Antibody mutations against a FluMu N-terminal domain protein

The starting design is an antibody Fv modelled on a Mu-like prophage FluMu N-terminal domain-containing protein from Sphingomonas. Its heavy-chain loops sit mainly on the first half of the target sequence, while its light-chain loops and framework lie along the second. All structures and binding effects described here are computed, not measured.

Target: MKIITLAAPTVVNSNPHIRTGGELRYPSEGPLTVSDDEAKRLKDNNLLDGDPENVPDANPNADLVGLKPAELKVIALKEGAPLNDATKADDMIAAIVAHRSKEA

Starting design: VH: EVQLVESGGDLVKPGGSLKLSCAASGFSFRYWWMSWVRQTPDKRLEWVATIGPDDDDTYYPDTVKGRFTISRDNAKNTLYLQMSSLKSEDTAMYYCTRDLITYNDPLRLFNYWGQGTSVTVSS VL: NIMMTQSPSSLAVSAGEKVTMNCKSSQSLLDSDYYVNYLAWYQQKPGQSPKLLIYWASTRYSGVPDRFTGSGSGTDFTLTISSVQTEDLAVYYCHQYYDGALHTFGGGTKLEIK

Modelled complex:
Amino acid sequence: MKIITLAAPTVVNSNPHIRTGGELRYPSEGPLTVSDDEAKRLKDNNLLDGDPENVPDANPNADLVGLKPAELKVIALKEGAPLNDATKADDMIAAIVAHRSKEA
Amino acid sequence: EVQLVESGGDLVKPGGSLKLSCAASGFSFRYWWMSWVRQTPDKRLEWVATIGPDDDDTYYPDTVKGRFTISRDNAKNTLYLQMSSLKSEDTAMYYCTRDLITYNDPLRLFNYWGQGTSVTVSS
Amino acid sequence: NIMMTQSPSSLAVSAGEKVTMNCKSSQSLLDSDYYVNYLAWYQQKPGQSPKLLIYWASTRYSGVPDRFTGSGSGTDFTLTISSVQTEDLAVYYCHQYYDGALHTFGGGTKLEIK
């Protein structure tokens, strides 16, 4: 992942979890996080104000965003995360995040 | 390389005023969120002000609201803190920070800090 | 207002020992949209400004050694140093940024090397 600042309004693909070609973004919005490939595309087209900066990790729980209870149950079983009678997606996700956040 | 250099710290009497400066270099200052964070003599850290890329987008804790004003000059790559009605509890090392606040990700961090400038409010 | 409480206030250990320090928030720091905890850890060595170590409770910032591990979720968080080195002498602060425009720090944990 890279942090970038735009030099001019342009279309940026800044959300890898949404299947879109990107959204129009403005320099006044401030810095954005983008993939390494998108940062290179923007830099090669002279659309950045300054060089991209490294950010070492994406959201570690991005795989959980938008998942339904059935999908979350599969992840919990594979990872050994106890669901504690959770039936709603948000409660299942909180249980999985708590399990992932334990010291290994 | 990102650099933040604070200046303007001094000894002032209670009720006095002081203006701090932070010279920024090595990044696109005009589009970054910036903050002031102070460290009191007992080593506690306290956030005191935040400013967005737009001058109107300012935030303060209740402890300094109405007494401190954060501002920026994007032509000079300089952040300011105007302090007035100073109290002994405002005695601290004042750090300038570059804030990582991105529109598309939940990042709200103080990722670069200056070396600080010392403010002492004493009779 | 979100209150942050750190414990212990200080500790002393020998080089090579494992160190654990705790941070508690008065409310959950877990985001309901992105499912990250809005908690960071900073290291301040003597005579230096603070440096970012950990964000999202458990993600190391760039250049931070593997011996630093953040853990926990919701209201209870832990910073662990698996094998303390002499250069780890510092005060460690937790920081909540849950309400994007408001920031609070814990009181700090001072780590000394015997």

Numbering runs sequentially along each chain. Each mutant is made from, and compared with, the parent, meaning the best design so far.

Problem: Heavy-chain Y31 rests on target T5, P27 and S28, and heavy-chain R98 forms a salt bridge with target E53. What does Y31S/R98T do?

Solution: It is expected to reduce affinity, so the parent stays. No reliable pose emerges. Losing the ring, the charge pair or both could be responsible.

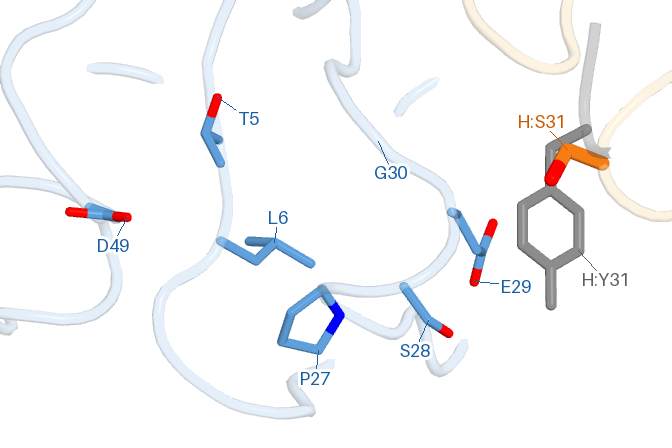
Heavy-chain Y31S is shown with the old side chain gray, the new one orange, and target residues including T5, P27 and S28 blue. The close-ups each come from a single predicted structure, whose polar contacts are dashed; the text follows the consensus of the predictions, so the two can differ.

Problem: Heavy-chain S28 touches target T5 and hydrogen-bonds to target D49, while heavy-chain Y112 grazes target E53. How does S28D/Y112R fare?

Solution: The pair is expected to reduce affinity and is dropped. Its placement is uncertain, but aspartate beside target D49 could bring charge repulsion.

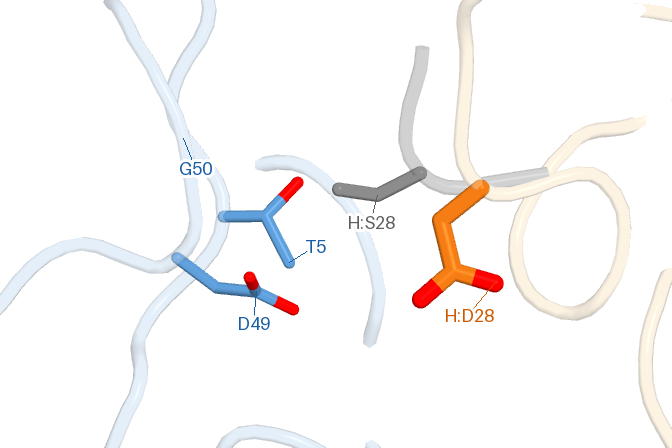
Heavy-chain S28D is shown with target T5 and D49.

Problem: Heavy-chain W32 lies against target I3 and P31 and hydrogen-bonds to target T5. Light-chain Y35 contacts target V65 and I93 and hydrogen-bonds to target N61 and D90. What follows from heavy-chain W32Y with light-chain Y35R?

Solution: Reduced affinity is expected, and neither is kept. There is no dependable pose, though both mutations plausibly disturb aromatic packing on nonpolar patches.

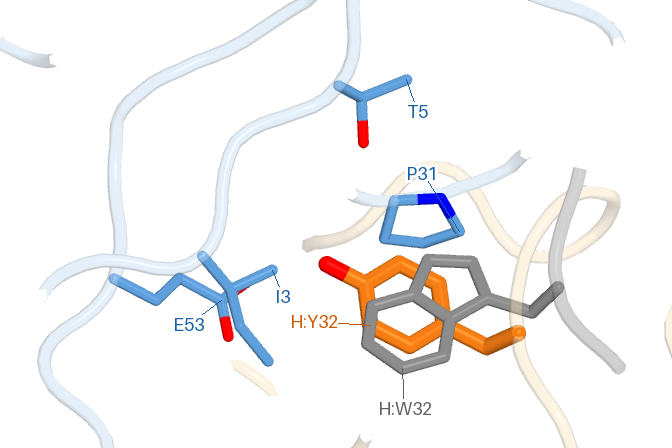
Heavy-chain W32Y is shown with target I3, T5 and P31.

Problem: Heavy-chain S28 bonds to target D49, heavy-chain Y103 skims target R25, E29, P31 and L32, and light-chain Y35 covers target V65 and I93. What about heavy-chain S28T/Y103F with light-chain Y35R?

Solution: This mutant is expected to reduce affinity and is set aside. Its contacts are unresolved. Y35R is the most drastic chemical change, but the other two may contribute.

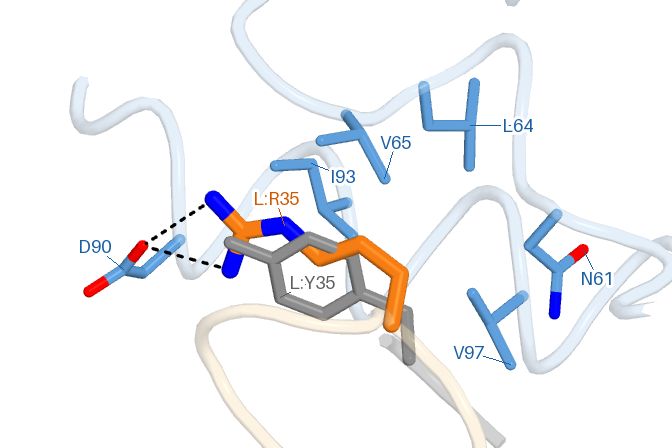
Light-chain Y35R is shown with target V65, D90 and I93.

Problem: The backbones of light-chain Y34 and Y35 hydrogen-bond to target N59 and N61, respectively. What is the effect of Y34N/Y35R?

Solution: Affinity is expected to fall, leaving the parent in place. No clear pose is found. Three unfavorable mutants share Y35R, suggesting that charge suits the patch at target V65 and I93 poorly, although none isolates it.

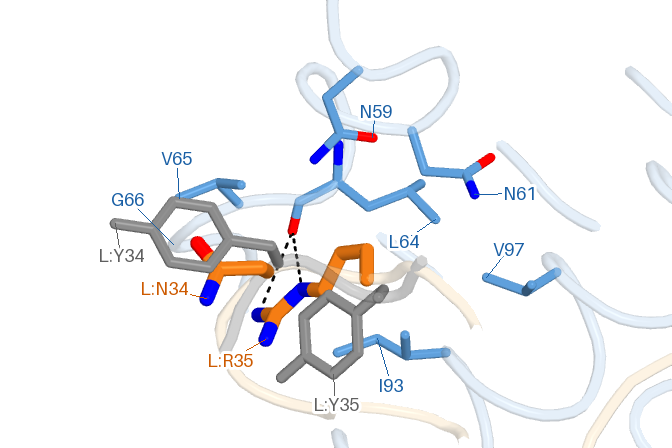
Light-chain Y34N/Y35R is shown with target N59, N61, V65 and I93.

Problem: Heavy-chain R98 pairs with target E53, and light-chain S62 brushes target P56. How does heavy-chain R98K with light-chain S62Q compare?

Solution: The combination is expected to reduce affinity and is discarded. It cannot be placed reliably. Lysine keeps the charge, so arginine's reach may matter, or the larger glutamine may fit poorly.

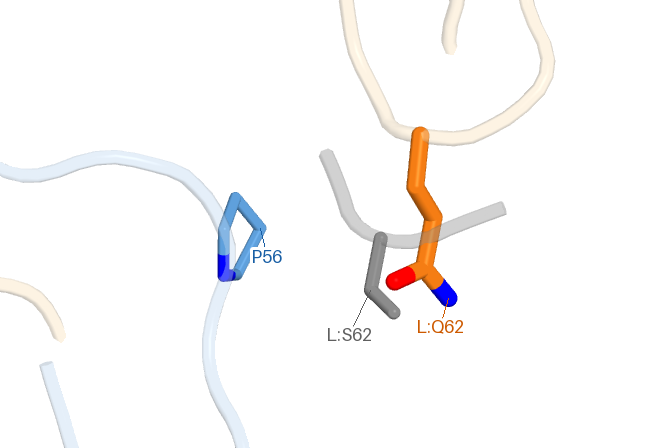
Light-chain S62Q is shown with target P56.

Problem: Heavy-chain S28 hydrogen-bonds to both the backbone and side chain of target D49. What does S28R do alone?

Solution: It is expected to reduce affinity, so serine stays. The pose is uncertain. Although arginine could complement the acid, the site seems to prefer serine's compact hydrogen-bonding geometry, consistent with the aspartate and threonine mutants.

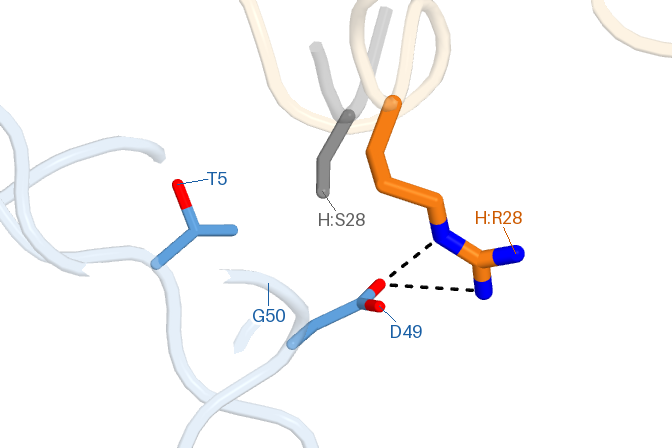
Heavy-chain S28R is shown with target T5 and D49.

Problem: In the heavy chain, W32 covers target I3 and P31, N104 hydrogen-bonds to target S14 and T33, and Y112 just reaches target E53. What comes of W32V/N104I/Y112N?

Solution: Lower affinity is expected, and the parent stands. No trustworthy pose results. Valine gives up a broad ring and isoleucine a hydrogen-bonding amide, but the three effects cannot be separated.

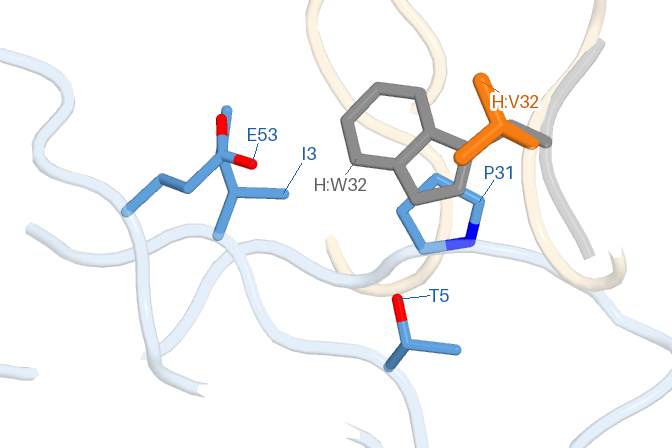
Heavy-chain W32V is overlaid on the parent's pose with target I3, T5 and P31.

Problem: Heavy-chain L100 sits against target I3. What happens with L100T?

Solution: It is expected to enhance affinity and becomes the parent. Threonine only grazes target I3, but heavy-chain T102 gains contact with that residue and a hydrogen bond to target T33, which heavy-chain N104 now also leans on. Some contacts disappear, including the hydrogen bond from heavy-chain W32 to target T5. The smaller residue may let the loop settle differently.

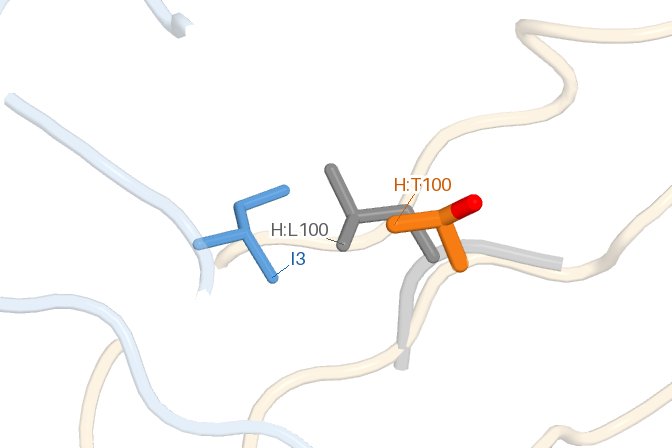
Heavy-chain L100T is shown with target I3.

Problem: Heavy-chain N104 hydrogen-bonds to the backbone of target S14 and T33 and touches target L32. How does N104Y fare?

Solution: It is expected to reduce affinity greatly, so asparagine stays. No convincing pose is found. The bulky ring probably cannot reproduce the amide's bonds to the backbone.

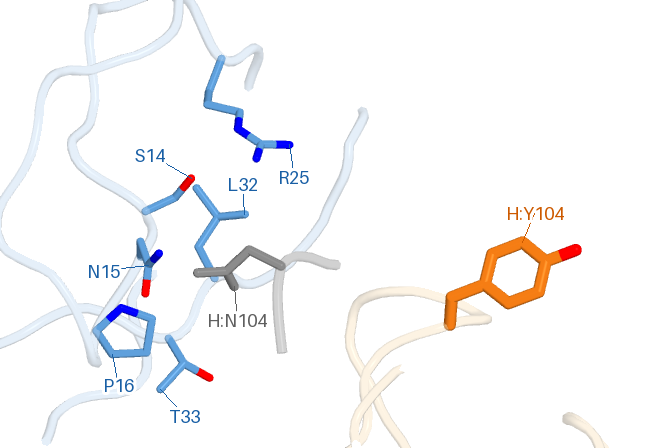
Heavy-chain N104Y is overlaid on the parent's pose with target S14, L32 and T33.

Problem: Heavy-chain Y31 rests on target P27 and S28, while heavy-chain D54 has no lasting target contact. What does Y31T/D54G do?

Solution: Enhanced affinity is expected, and both mutations carry forward. Threonine contacts target T5 and P27, and glycine brushes target S28. In the heavy chain, R30 gains a hydrogen bond to the backbone of target A7, W32 reaches target E53, and P53 meets target S28, while light-chain T69 leaves target A104. Smaller residues may let both heavy-chain loops approach more closely.

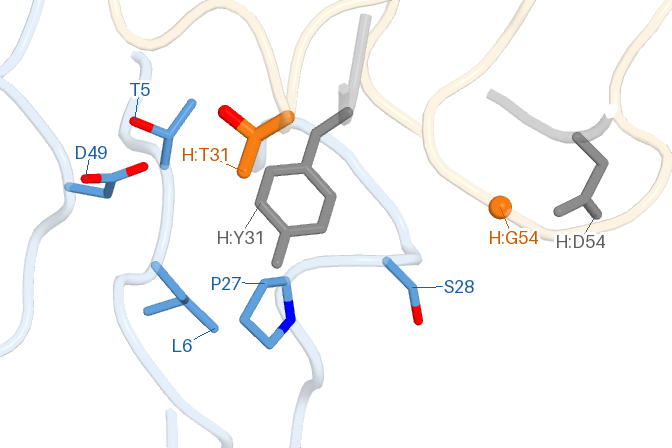
Heavy-chain Y31T/D54G is shown with target T5, P27 and S28.

Problem: Heavy-chain D99 makes no stable target contact, heavy-chain T100 grazes target I3, and the light-chain Y34 backbone bonds to target N59. What about heavy-chain D99F/T100L with light-chain Y34F?

Solution: Together they are expected to enhance affinity, giving a new parent. The restored leucine lies against target I3, light-chain F34 keeps the backbone bond, and heavy-chain F99 has no steady target partner. Light-chain K18 gains a salt bridge to target E103, while heavy-chain W32 and T102 lose their recently gained contacts. These changes do not clearly explain the result or show that leucine itself beats threonine.

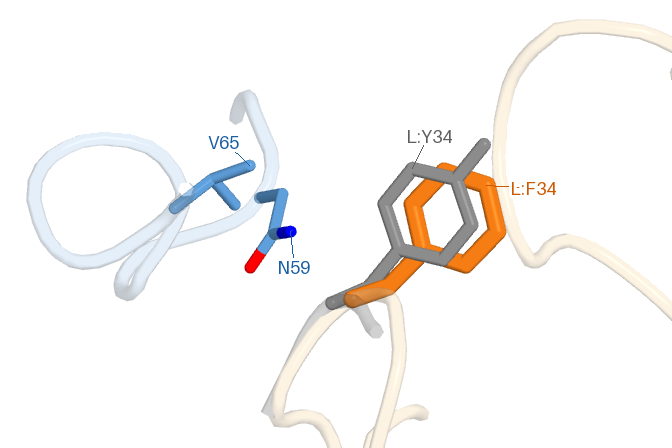
Light-chain Y34F is shown with target N59 and V65.

Problem: Light-chain G100 has no persistent contact with the target. What is the effect of G100F?

Solution: It is expected to reduce affinity and is not kept. Phenylalanine finds no stable target contact either, and heavy-chain Y103 loses its packing against target R25. The added bulk may disturb neighboring loops.

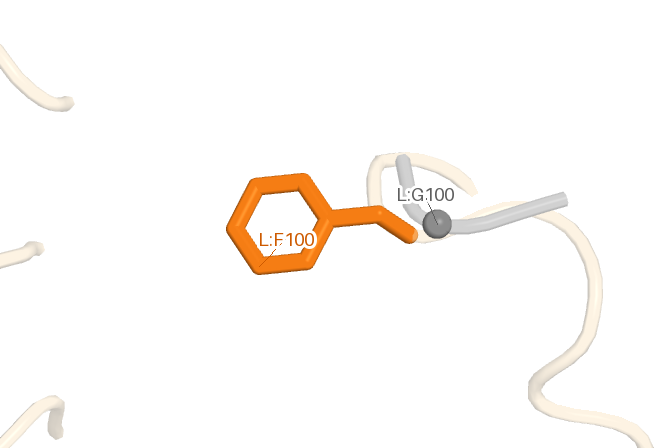
Light-chain G100F is shown with no target residue close enough to draw.

Problem: Heavy-chain Y103 leans on target R25, and light-chain Y97 has no regular target contact. What follows from heavy-chain Y103F with light-chain Y97F?

Solution: Removing both hydroxyls is expected to enhance affinity, and this mutant becomes the parent. Heavy-chain F103 only skims target E29. However, heavy-chain P106 now meets target N59, and light-chain Y55 and Y61 meet target P56, though the light-chain K18 salt bridge is lost. The benefit may be indirect and cannot be assigned to either mutation.

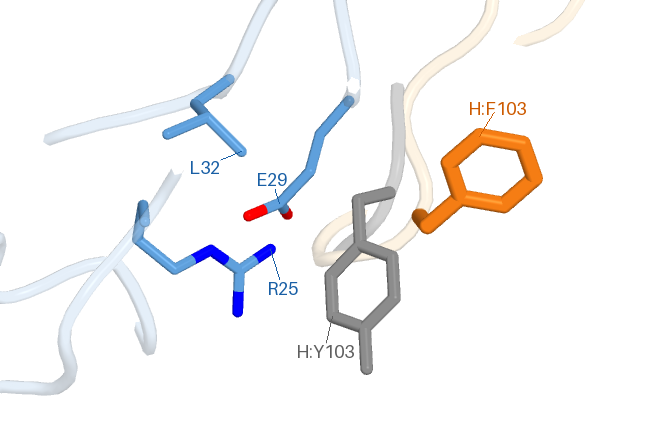
Heavy-chain Y103F is shown with target R25, E29 and L32.

Problem: Heavy-chain N104 still bonds to the backbone of target S14 and T33. What happens with N104G?

Solution: A large reduction in affinity is expected, and the parent stays. Glycine loses those bonds and merely brushes target I18. Light-chain V36 replaces heavy-chain P106 against target N59. Since both larger and smaller replacements fare poorly, the amide itself probably matters.

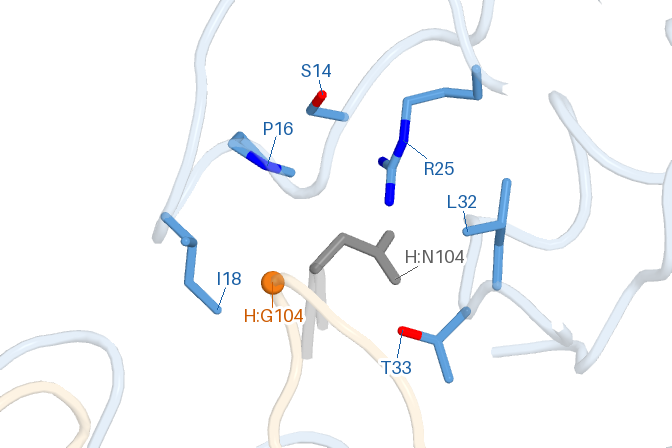
Heavy-chain N104G is shown with target S14, I18 and T33.

Problem: Heavy-chain D57 grazes target S28, and the light-chain F34 backbone bonds to target N59. Light-chain Y55 rests on target P56 and hydrogen-bonds to the backbone of target D57. How does heavy-chain D57V with light-chain F34I/Y55D compare?

Solution: The set is expected to reduce affinity sharply and is dropped. Its pose is unresolved. Y55D removes a ring and puts an acid near target D57, a plausible but unisolated cause.

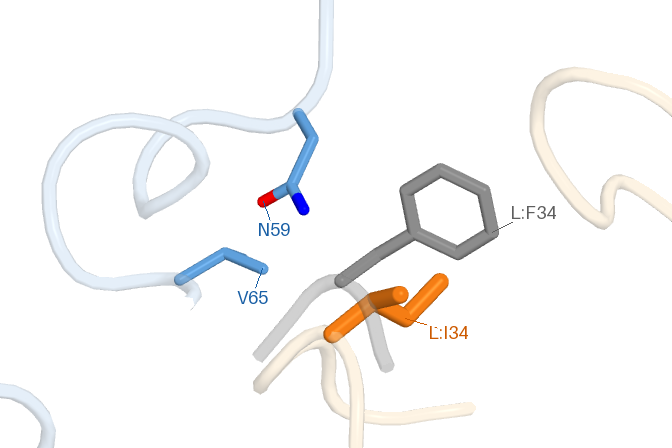
Light-chain F34I is shown with target N59 and V65.

The best design overall carries heavy-chain Y31T/D54G/D99F/Y103F and light-chain Y34F/Y97F. Together these are expected to enhance affinity greatly over the start, and the interface is predicted with moderate confidence.

Final design: VH: EVQLVESGGDLVKPGGSLKLSCAASGFSFRTWWMSWVRQTPDKRLEWVATIGPGDDDTYYPDTVKGRFTISRDNAKNTLYLQMSSLKSEDTAMYYCTRFLITFNDPLRLFNYWGQGTSVTVSS VL: NIMMTQSPSSLAVSAGEKVTMNCKSSQSLLDSDFYVNYLAWYQQKPGQSPKLLIYWASTRYSGVPDRFTGSGSGTDFTLTISSVQTEDLAVYYCHQFYDGALHTFGGGTKLEIK

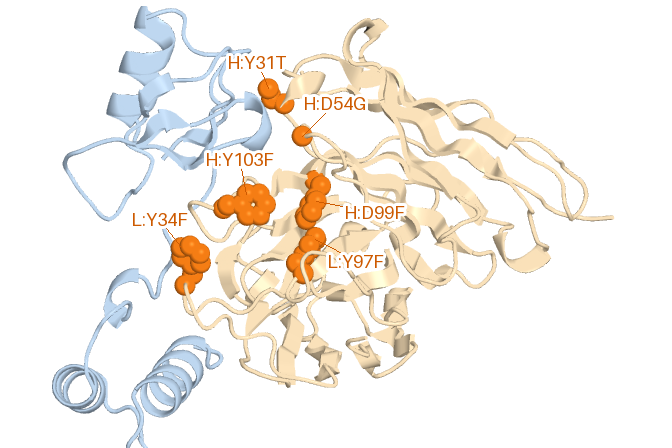
The final complex is shown with the target pale blue, the binder pale orange, and side chains that differ from the start as orange spheres.

Against this target, the predictions most clearly favor asparagine at heavy-chain 104, bonding to the backbone of target S14 and T33, and a small serine at heavy-chain 28 beside target D49. Combined mutants give weaker support for heavy-chain R98 opposite target E53 and for three aromatics: heavy-chain W32 on target I3 and P31, light-chain Y35 on target V65 and I93, and light-chain Y55 on target P56.

Around these, the favored designs carry leucine or threonine at heavy-chain 100, threonine and glycine at heavy-chain 31 and 54, and phenylalanines at heavy-chain 99 and 103 and light-chain 34 and 97. The predictions argue against replacing heavy-chain N104, adding bulk at light-chain G100, or introducing charge at heavy-chain 28 or light-chain 35 and 55.